A leucine at the very end of the target chain marked one edge of this binding site, with two nanobody loops gathered around it. The target was a LytR/AlgR family response regulator transcription factor from Enterococcus cecorum, possibly just one domain of it. All structures and changes in binding were computed, and none was checked by measurement.

Target sequence: MDEFVYFKVDDRYIEVHLVNKKDNFLILSRIKDLEQKFVELPFIRCHKSYIISLIQSEKITVTSASLSNQETIPVGRRFYPKL

Starting nanobody: QVQLVESGGGLVQAGGSLRLSCAVSGRDIRINRGGWFRQAPGKEREFVATIRSSSGSTLYADSVKGRFTISRDTAKNMVFLQMNSLKIEDTALYYCAVLVFQYDDETGEDEGKLYWGQGTQVTVSS

Computed backbone of the complex, before any changes:
């Protein structure tokens, strides 16, 4: 649970981004199916292409989520109202 | 400035009940969703239950379905966990986790963040 930072769509795969970047990997999945598994805390879908860890998020605004690894992830207009 | 205070833990005999409370305080806050997690000694922290503040929609871990009920009081910024038919296996440190939005005067926008309580101990004895 705590090792995950975010999930990103990459064509037919999902990139799995970990706290330790050396351990990042791909899975064959659709983001919608992954979202159903993670609809509970601490993961949230913030964009059509991203699911983020709230554990690893420093703040979420209407346009972006700032992560503890200093990356910024977009928040989609369709997704912010559902937050 | 945002603070979470859990309460309601304690020692209880198997088959008994406890009610956990999580109070969120801070200026200009709203709870988006709340949840409970637990961690037993030597185990990883695990999901117990979550509730969306706006709809009241809930989700439970299979191990607690039918025994535990999550609820909230939106006016008081509180989240609760009613725990019935407690088992020895429910012994753990229970954490409240809440996605809270707060207006930030410096940026002029609502900012969301997940906050964790320090945990309240639940011990179930035979």

Numbering runs sequentially along each chain, without an antibody scheme. At the outset, the binder's CDR1 and CDR3 met target Leu83, CDR3 also ran along target Lys59 to Thr61, and the framework covered target Met1, Leu41, Pro42 and Ile55. Each trial edited the working design, the best binder so far.

## Trial 1

In p.Phe101Tyr/p.Glu111Ile/p.Leu114Trp, all three sites lay in CDR3. Phe101 had rested on target Tyr80 and Leu83, Glu111 had formed a salt bridge with target Lys59, and Leu114 had covered target Leu54 and Ile55. Introducing these edits sharply lowered predicted affinity. No reliable complex emerged, so the damage could not be traced to one position.

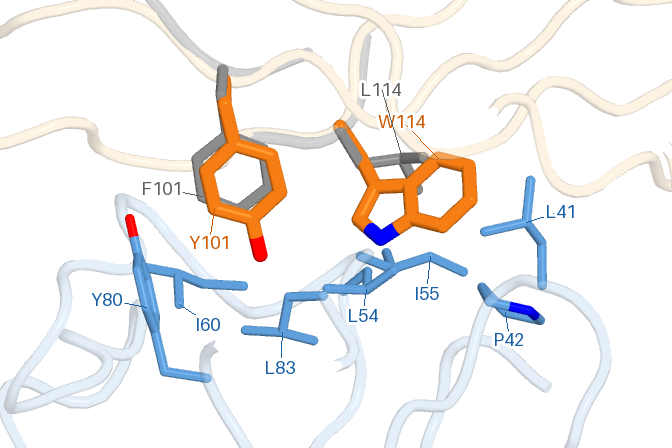
p.Leu114Trp and p.Phe101Tyr, overlaid on the earlier pose near target Leu54, Ile55, Tyr80 and Leu83, with old side chains gray, new ones orange and target residues blue. Each close-up shows one of several predicted models, with close polar atoms joined by dashes; only those that persist from model to model count as bonds in the text.

## Trial 2

With p.Arg33Ser/p.Gly34Val/p.Arg52Asn, attention moved to CDR1 and CDR2. Arg33 had leaned on target Leu41, Gly34 had grazed it, and Arg52 had no stable partner. Swapped in, the set badly impaired modelled binding, leaving the binder's placement uncertain. Valine may have been hard to accommodate where glycine had been, but this was not tested alone.

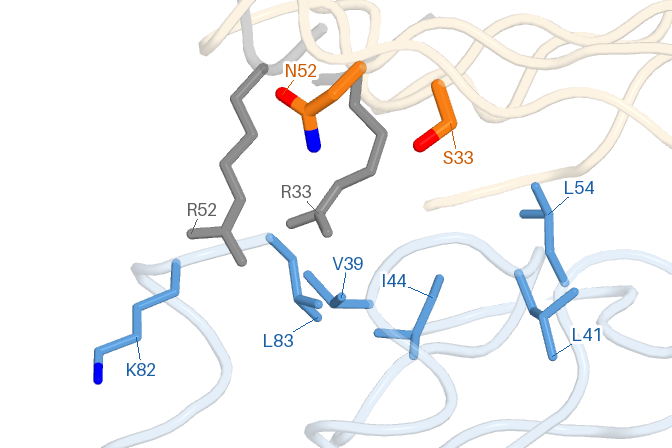
p.Arg33Ser and p.Arg52Asn near target Val39, Leu41 and Leu83.

## Trial 3

The pair p.Arg52Lys/p.Gly112Ala replaced the unengaged Arg52 and a glycine whose backbone hydrogen-bonded to that of target Ile60. For this binder, it hindered predicted binding. Ala112 kept the bond, Lys52 brushed target Lys82, and binder Asp110 gained a backbone hydrogen bond to target Tyr80. These contacts did not explain the decline.

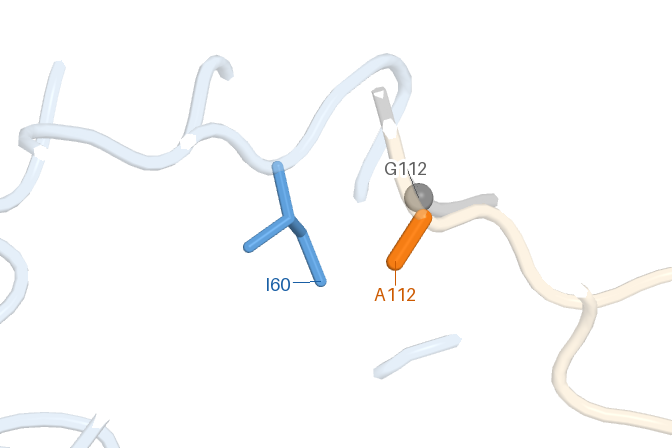
p.Gly112Ala beside target Ile60.

## Trial 4

In p.Phe101Tyr/p.Gly112Val/p.Lys113Gly, Phe101 had lain against target Tyr80 and Leu83, Gly112 had paired with target Ile60, and Lys113 had skimmed target Glu58. Computed affinity fell steeply, and no dependable pose was found. A branched side chain at 112 may have disturbed the backbone pairing, though either companion edit could have contributed.

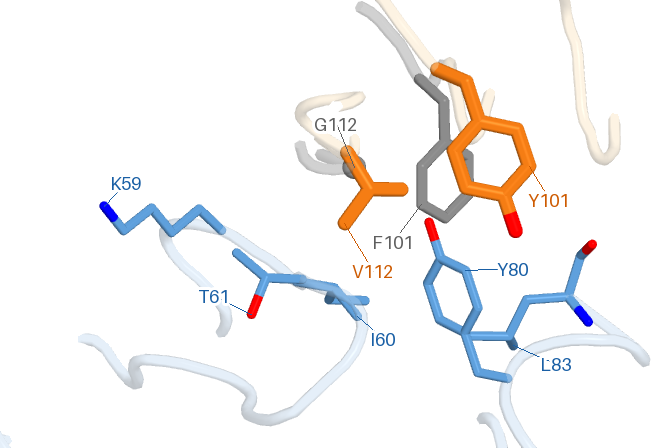
p.Phe101Tyr and p.Gly112Val, overlaid on the earlier pose near target Ile60, Tyr80 and Leu83.

## Trial 5

The edits p.Glu111Val/p.Gly112Leu replaced the partners of target Lys59 and Ile60. They impaired predicted binding. Leu112 kept the backbone bond and reached target Ile60 and Leu83, while Val111 made only glancing contact. Binder Asp104 took over the salt bridge and Arg33 bonded to the target Leu83 backbone, but binder Asn32 and Phe101 stopped packing on that leucine. The bulkier Leu112 may have displaced them.

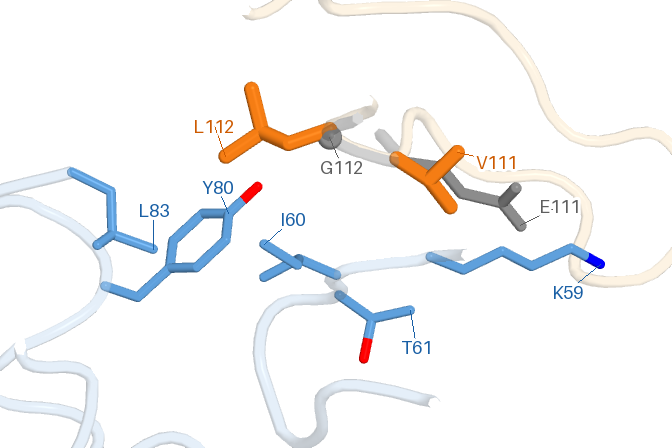
p.Gly112Leu and p.Glu111Val near target Lys59, Ile60 and Leu83.

## Trial 6

In p.Arg30Ala/p.Asn32Leu/p.Gly112Glu, Arg30 had lightly touched target Tyr80 and Leu83, Asn32 had packed against Leu83 and bonded to its backbone, and Gly112 had paired with target Ile60. The combination greatly hindered modelled binding and gave no credible pose. Every replacement of Gly112 had now accompanied a loss, suggesting a preference for glycine, although none was made alone.

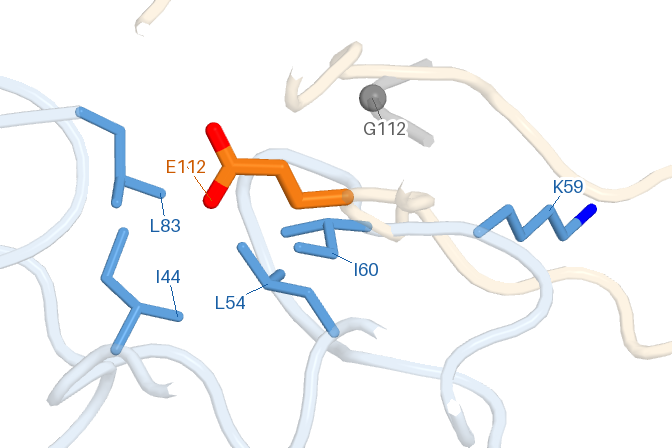
p.Gly112Glu, overlaid on the earlier pose near target Leu54, Ile60 and Leu83.

## Trial 7

The pair p.Ala97Leu/p.Phe101Val altered an alanine just within reach of target Leu41 and the ring lying on target Tyr80 and Leu83. Introducing it lowered predicted affinity severely, with no trustworthy complex. Valine may have been too small to span both target residues, and the larger residue at 97 may have added strain.

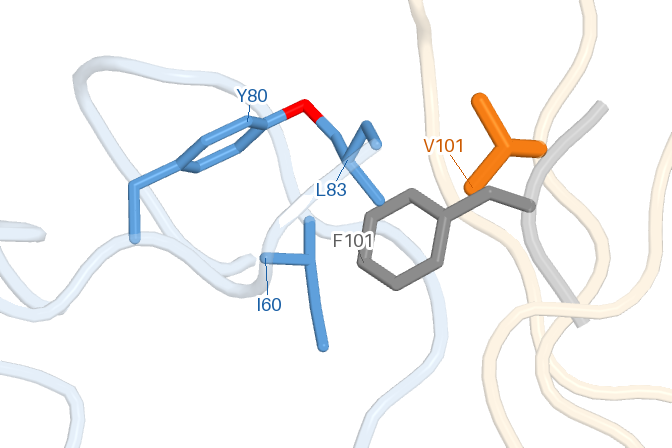
p.Phe101Val near target Ile60, Tyr80 and Leu83.

## Trial 8

In p.Arg52Gln/p.Leu99Ala/p.Glu109Asp, Arg52 had lacked a lasting contact, Leu99 had sat on target Leu54, and Glu109 had lain against target Thr61. The edits heavily impaired computed binding, and the binder found no convincing position. Trimming Leu99 plausibly left a gap in the hydrophobic contact.

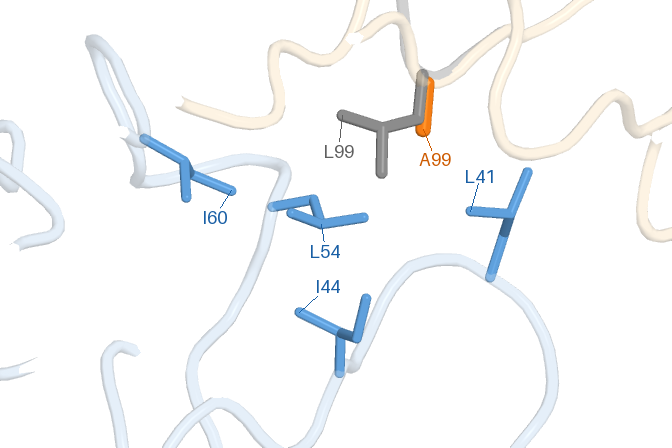
p.Leu99Ala, overlaid on the earlier pose near target Ile44, Leu54 and Ile60.

## Trial 9

Both sites in p.Ala97Leu/p.Asp110Arg were marginal, with Ala97 near target Leu41 and Asp110 near target Ile60, Thr61 and Tyr80. The pair hindered predicted binding. Leu97 only grazed target Pro42, and Arg110 stayed as loosely engaged as the aspartate. The added bulk made no firm contact, but the cause of the loss was unclear.

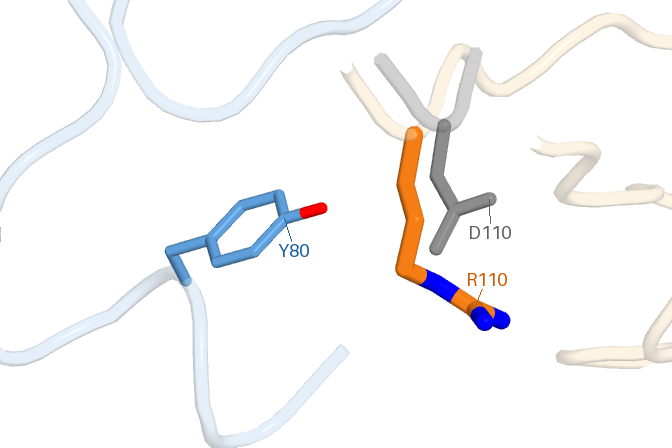
p.Asp110Arg beside target Tyr80.

## Trial 10

In p.Asn32Gly/p.Arg33Ser/p.Leu59His, Asn32 had held target Leu83, Arg33 had rested on target Leu41, and Leu59 in CDR2 had brushed target Glu40. Introducing them left predicted affinity about the same, and they were not kept. Gly32 and Ser33 made only faint contacts, and binder Leu114 slipped off target Ile55. However, His59 settled on target Val39, and binder Arg30, Arg52 and Ser53 gained hydrogen bonds to target Tyr80, Val39 and Leu83, respectively. Gains and losses probably cancelled.

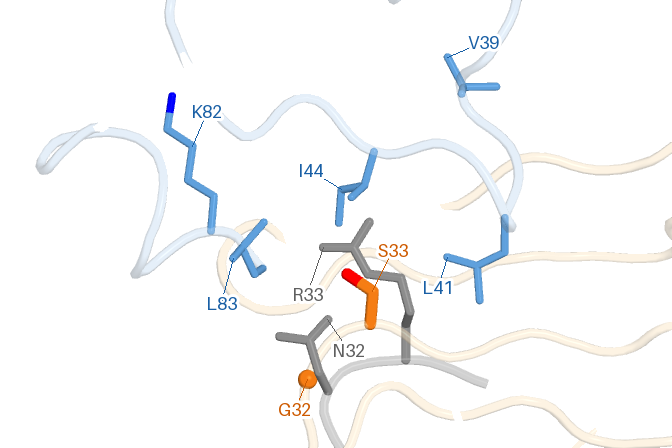
p.Arg33Ser and p.Asn32Gly near target Leu41, Lys82 and Leu83.

## Trial 11

The pair p.Asn32Thr/p.Leu59Phe revisited the asparagine bonded to target Leu83 and the leucine beside target Glu40. It boosted modelled binding, and this variant became the working design. Thr32 still packed against Leu83 without the hydrogen bond, while binder Arg33 gained one to the backbone of target Lys82. Phe59 lay on target Val39, as histidine had, suggesting that a flat ring suited this exposed hydrophobic spot. The two edits' shares could not be separated.

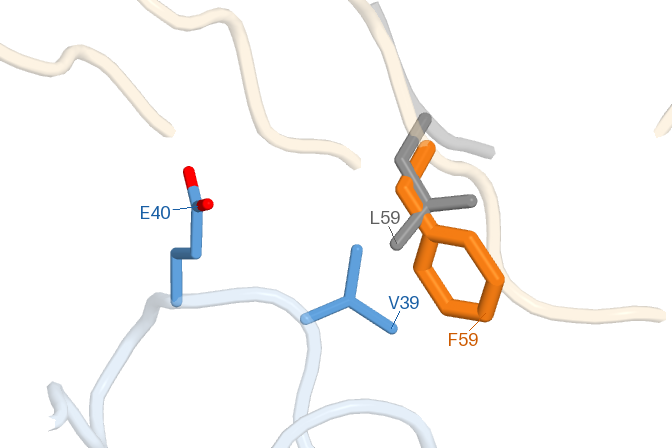
p.Leu59Phe beside target Val39 and Glu40.

## Trial 12

Before p.Thr50Val/p.Arg52Asn/p.Glu111Trp, Thr50 lay against target Leu41, Arg52 by now had a salt bridge with target Glu40, and Glu111 had one with target Lys59. Together the edits helped predicted binding, and all three joined the working design.

Val50 covered both target Val39 and Leu41, while Asn52 scarcely reached Glu40. Trp111 packed on target Lys59, and binder Glu109 left target Thr61 to supply the salt bridge. Binder Asp110 gained hydrogen bonds to target Tyr80, and Arg33 lost a contact with target Ile44. A lysine offers a hydrocarbon stem as well as a charged tip, so serving each with a separate residue may have helped, along with the more hydrophobic position 50.

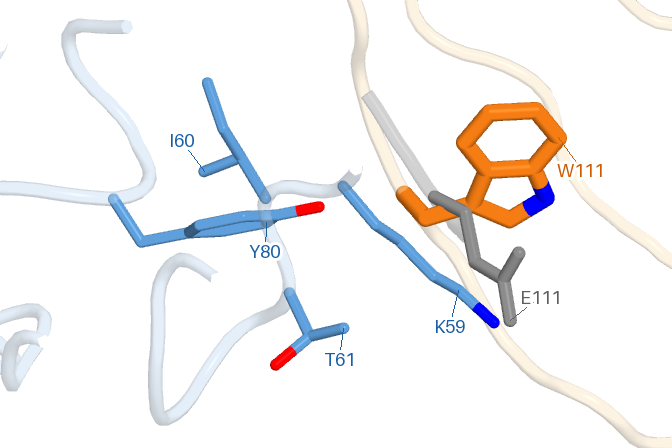
p.Glu111Trp near target Lys59, Ile60, Thr61 and Tyr80.

## Trial 13

The edits p.Thr32Met/p.Trp111Leu replaced the threonine on target Leu83 and the tryptophan on target Lys59. They sharply lowered computed affinity, and no reliable pose remained. Leucine may have lacked the broad face needed to cover the lysine, or methionine may have been too long for position 32.

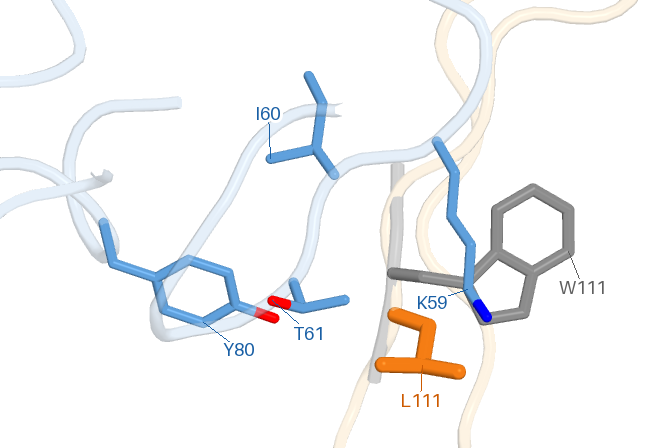
p.Trp111Leu near target Lys59 and Thr61.

## Trial 14

In p.Arg33Asn/p.Phe101Ile/p.Glu109Asp, Arg33 had linked target Glu40, through a salt bridge, to the backbone of target Lys82. Phe101 had covered target Tyr80 and Leu83, and Glu109 had paired with target Lys59. The set badly impaired predicted binding and left the complex unresolved. All three replacements were shorter, so lost reach was a plausible cause.

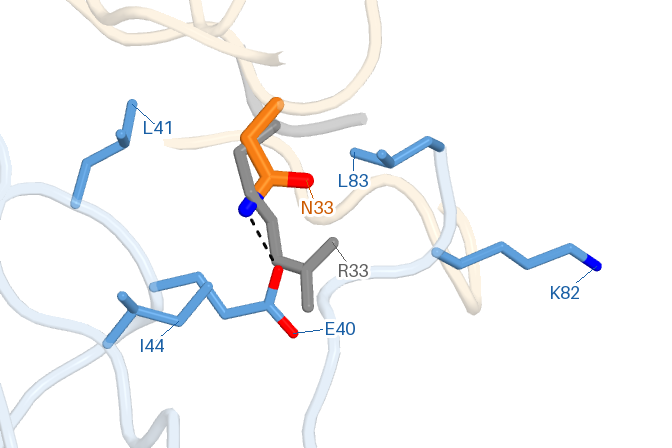
p.Arg33Asn near target Glu40, Lys82 and Leu83.

## Trial 15

In p.Thr32Asp/p.Ala97Leu/p.Leu99Val, Thr32 had touched target Leu83, Ala97 had skimmed target Leu41, and Leu99 had pressed on target Leu54. The combination greatly hindered modelled binding, with no dependable placement. Shortening Leu99 and enlarging Ala97 had each featured in earlier losses, and a charge beside a leucine may also have been unfavorable.

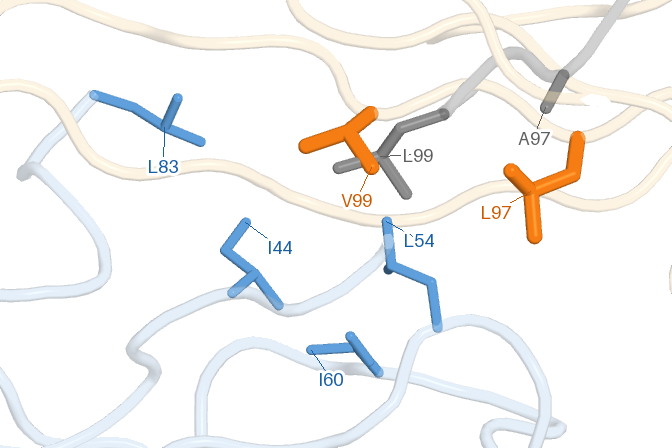
p.Leu99Val and p.Ala97Leu near target Ile44, Leu54 and Ile60.

## Trial 16

The edits p.Phe101Tyr/p.Glu109Asp/p.Leu114Trp changed the ring on target Tyr80 and Leu83, the acid paired with target Lys59, and the leucine on target Leu54 and Ile55. Predicted affinity dropped steeply. Tyr101 and Trp114 kept their partners, but Asp109 held none, probably being too short. Binder Thr32 and Arg33 also lost target Leu83 and Glu40, hinting that the whole binder had shifted.

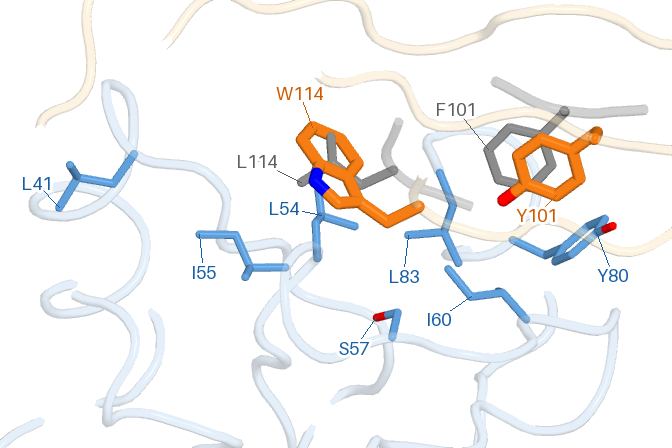
p.Phe101Tyr and p.Leu114Trp near target Leu54, Ile55, Tyr80 and Leu83.

## Trial 17

In p.Val50Ile/p.Asp110Phe/p.Leu114Trp, Val50 had covered target Val39 and Leu41, Asp110 had hydrogen-bonded to target Tyr80, and Leu114 had rested on target Leu54 and Ile55. The set severely impaired computed binding. Ile50 moved to target Pro42, Phe110 lost the hydrogen bonds, and Trp114 kept its contacts while adding a backbone bond to target Ser57. Binder Phe37 and Phe47 changed partners, and Arg33 lost target Glu40. The extra bulk may have pushed the binder out of register.

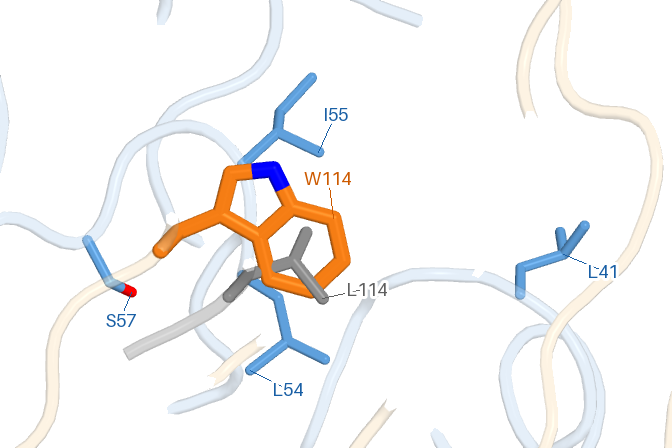
p.Leu114Trp near target Leu54, Ile55 and Ser57.

## What the predictions favor

The best design came from trial 12 and carried p.Asn32Thr/p.Thr50Val/p.Arg52Asn/p.Leu59Phe/p.Glu111Trp. It was predicted to bind far better than the starting nanobody, with a confidently modelled interface.

Final nanobody: QVQLVESGGGLVQAGGSLRLSCAVSGRDIRITRGGWFRQAPGKEREFVAVINSSSGSTFYADSVKGRFTISRDTAKNMVFLQMNSLKIEDTALYYCAVLVFQYDDETGEDWGKLYWGQGTQVTVSS

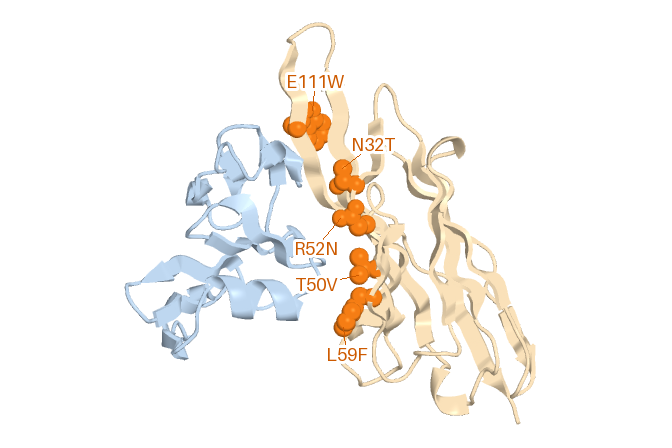
The whole final complex, with the target pale blue, the binder pale orange and side chains that differ from the start as orange spheres.

The predictions favor close-fitting hydrophobic cover. Binder Phe37, Phe47, Val50 and Phe59 shared the patch formed by target Met1, Val39, Leu41 and Pro42. Binder Leu99, Leu114 and Trp116 covered target Leu54 and Ile55, while Phe101 spanned target Tyr80 and Leu83, with a compact Thr32 alongside.

Around these patches, the models favor polar groups with enough reach: binder Arg33 for target Glu40, Arg45 for target Asp2, Asp110 for target Tyr80, and Glu109 with the aromatic Trp111 for target Lys59. Binder Gly112 supplied backbone pairing with target Ile60.

The predictions argue against replacing Gly112 or Phe101, shortening Leu99 or Glu109, and enlarging Ala97 or Leu114. Because every trial combined edits, these are recurring patterns, and none was established for a single residue alone.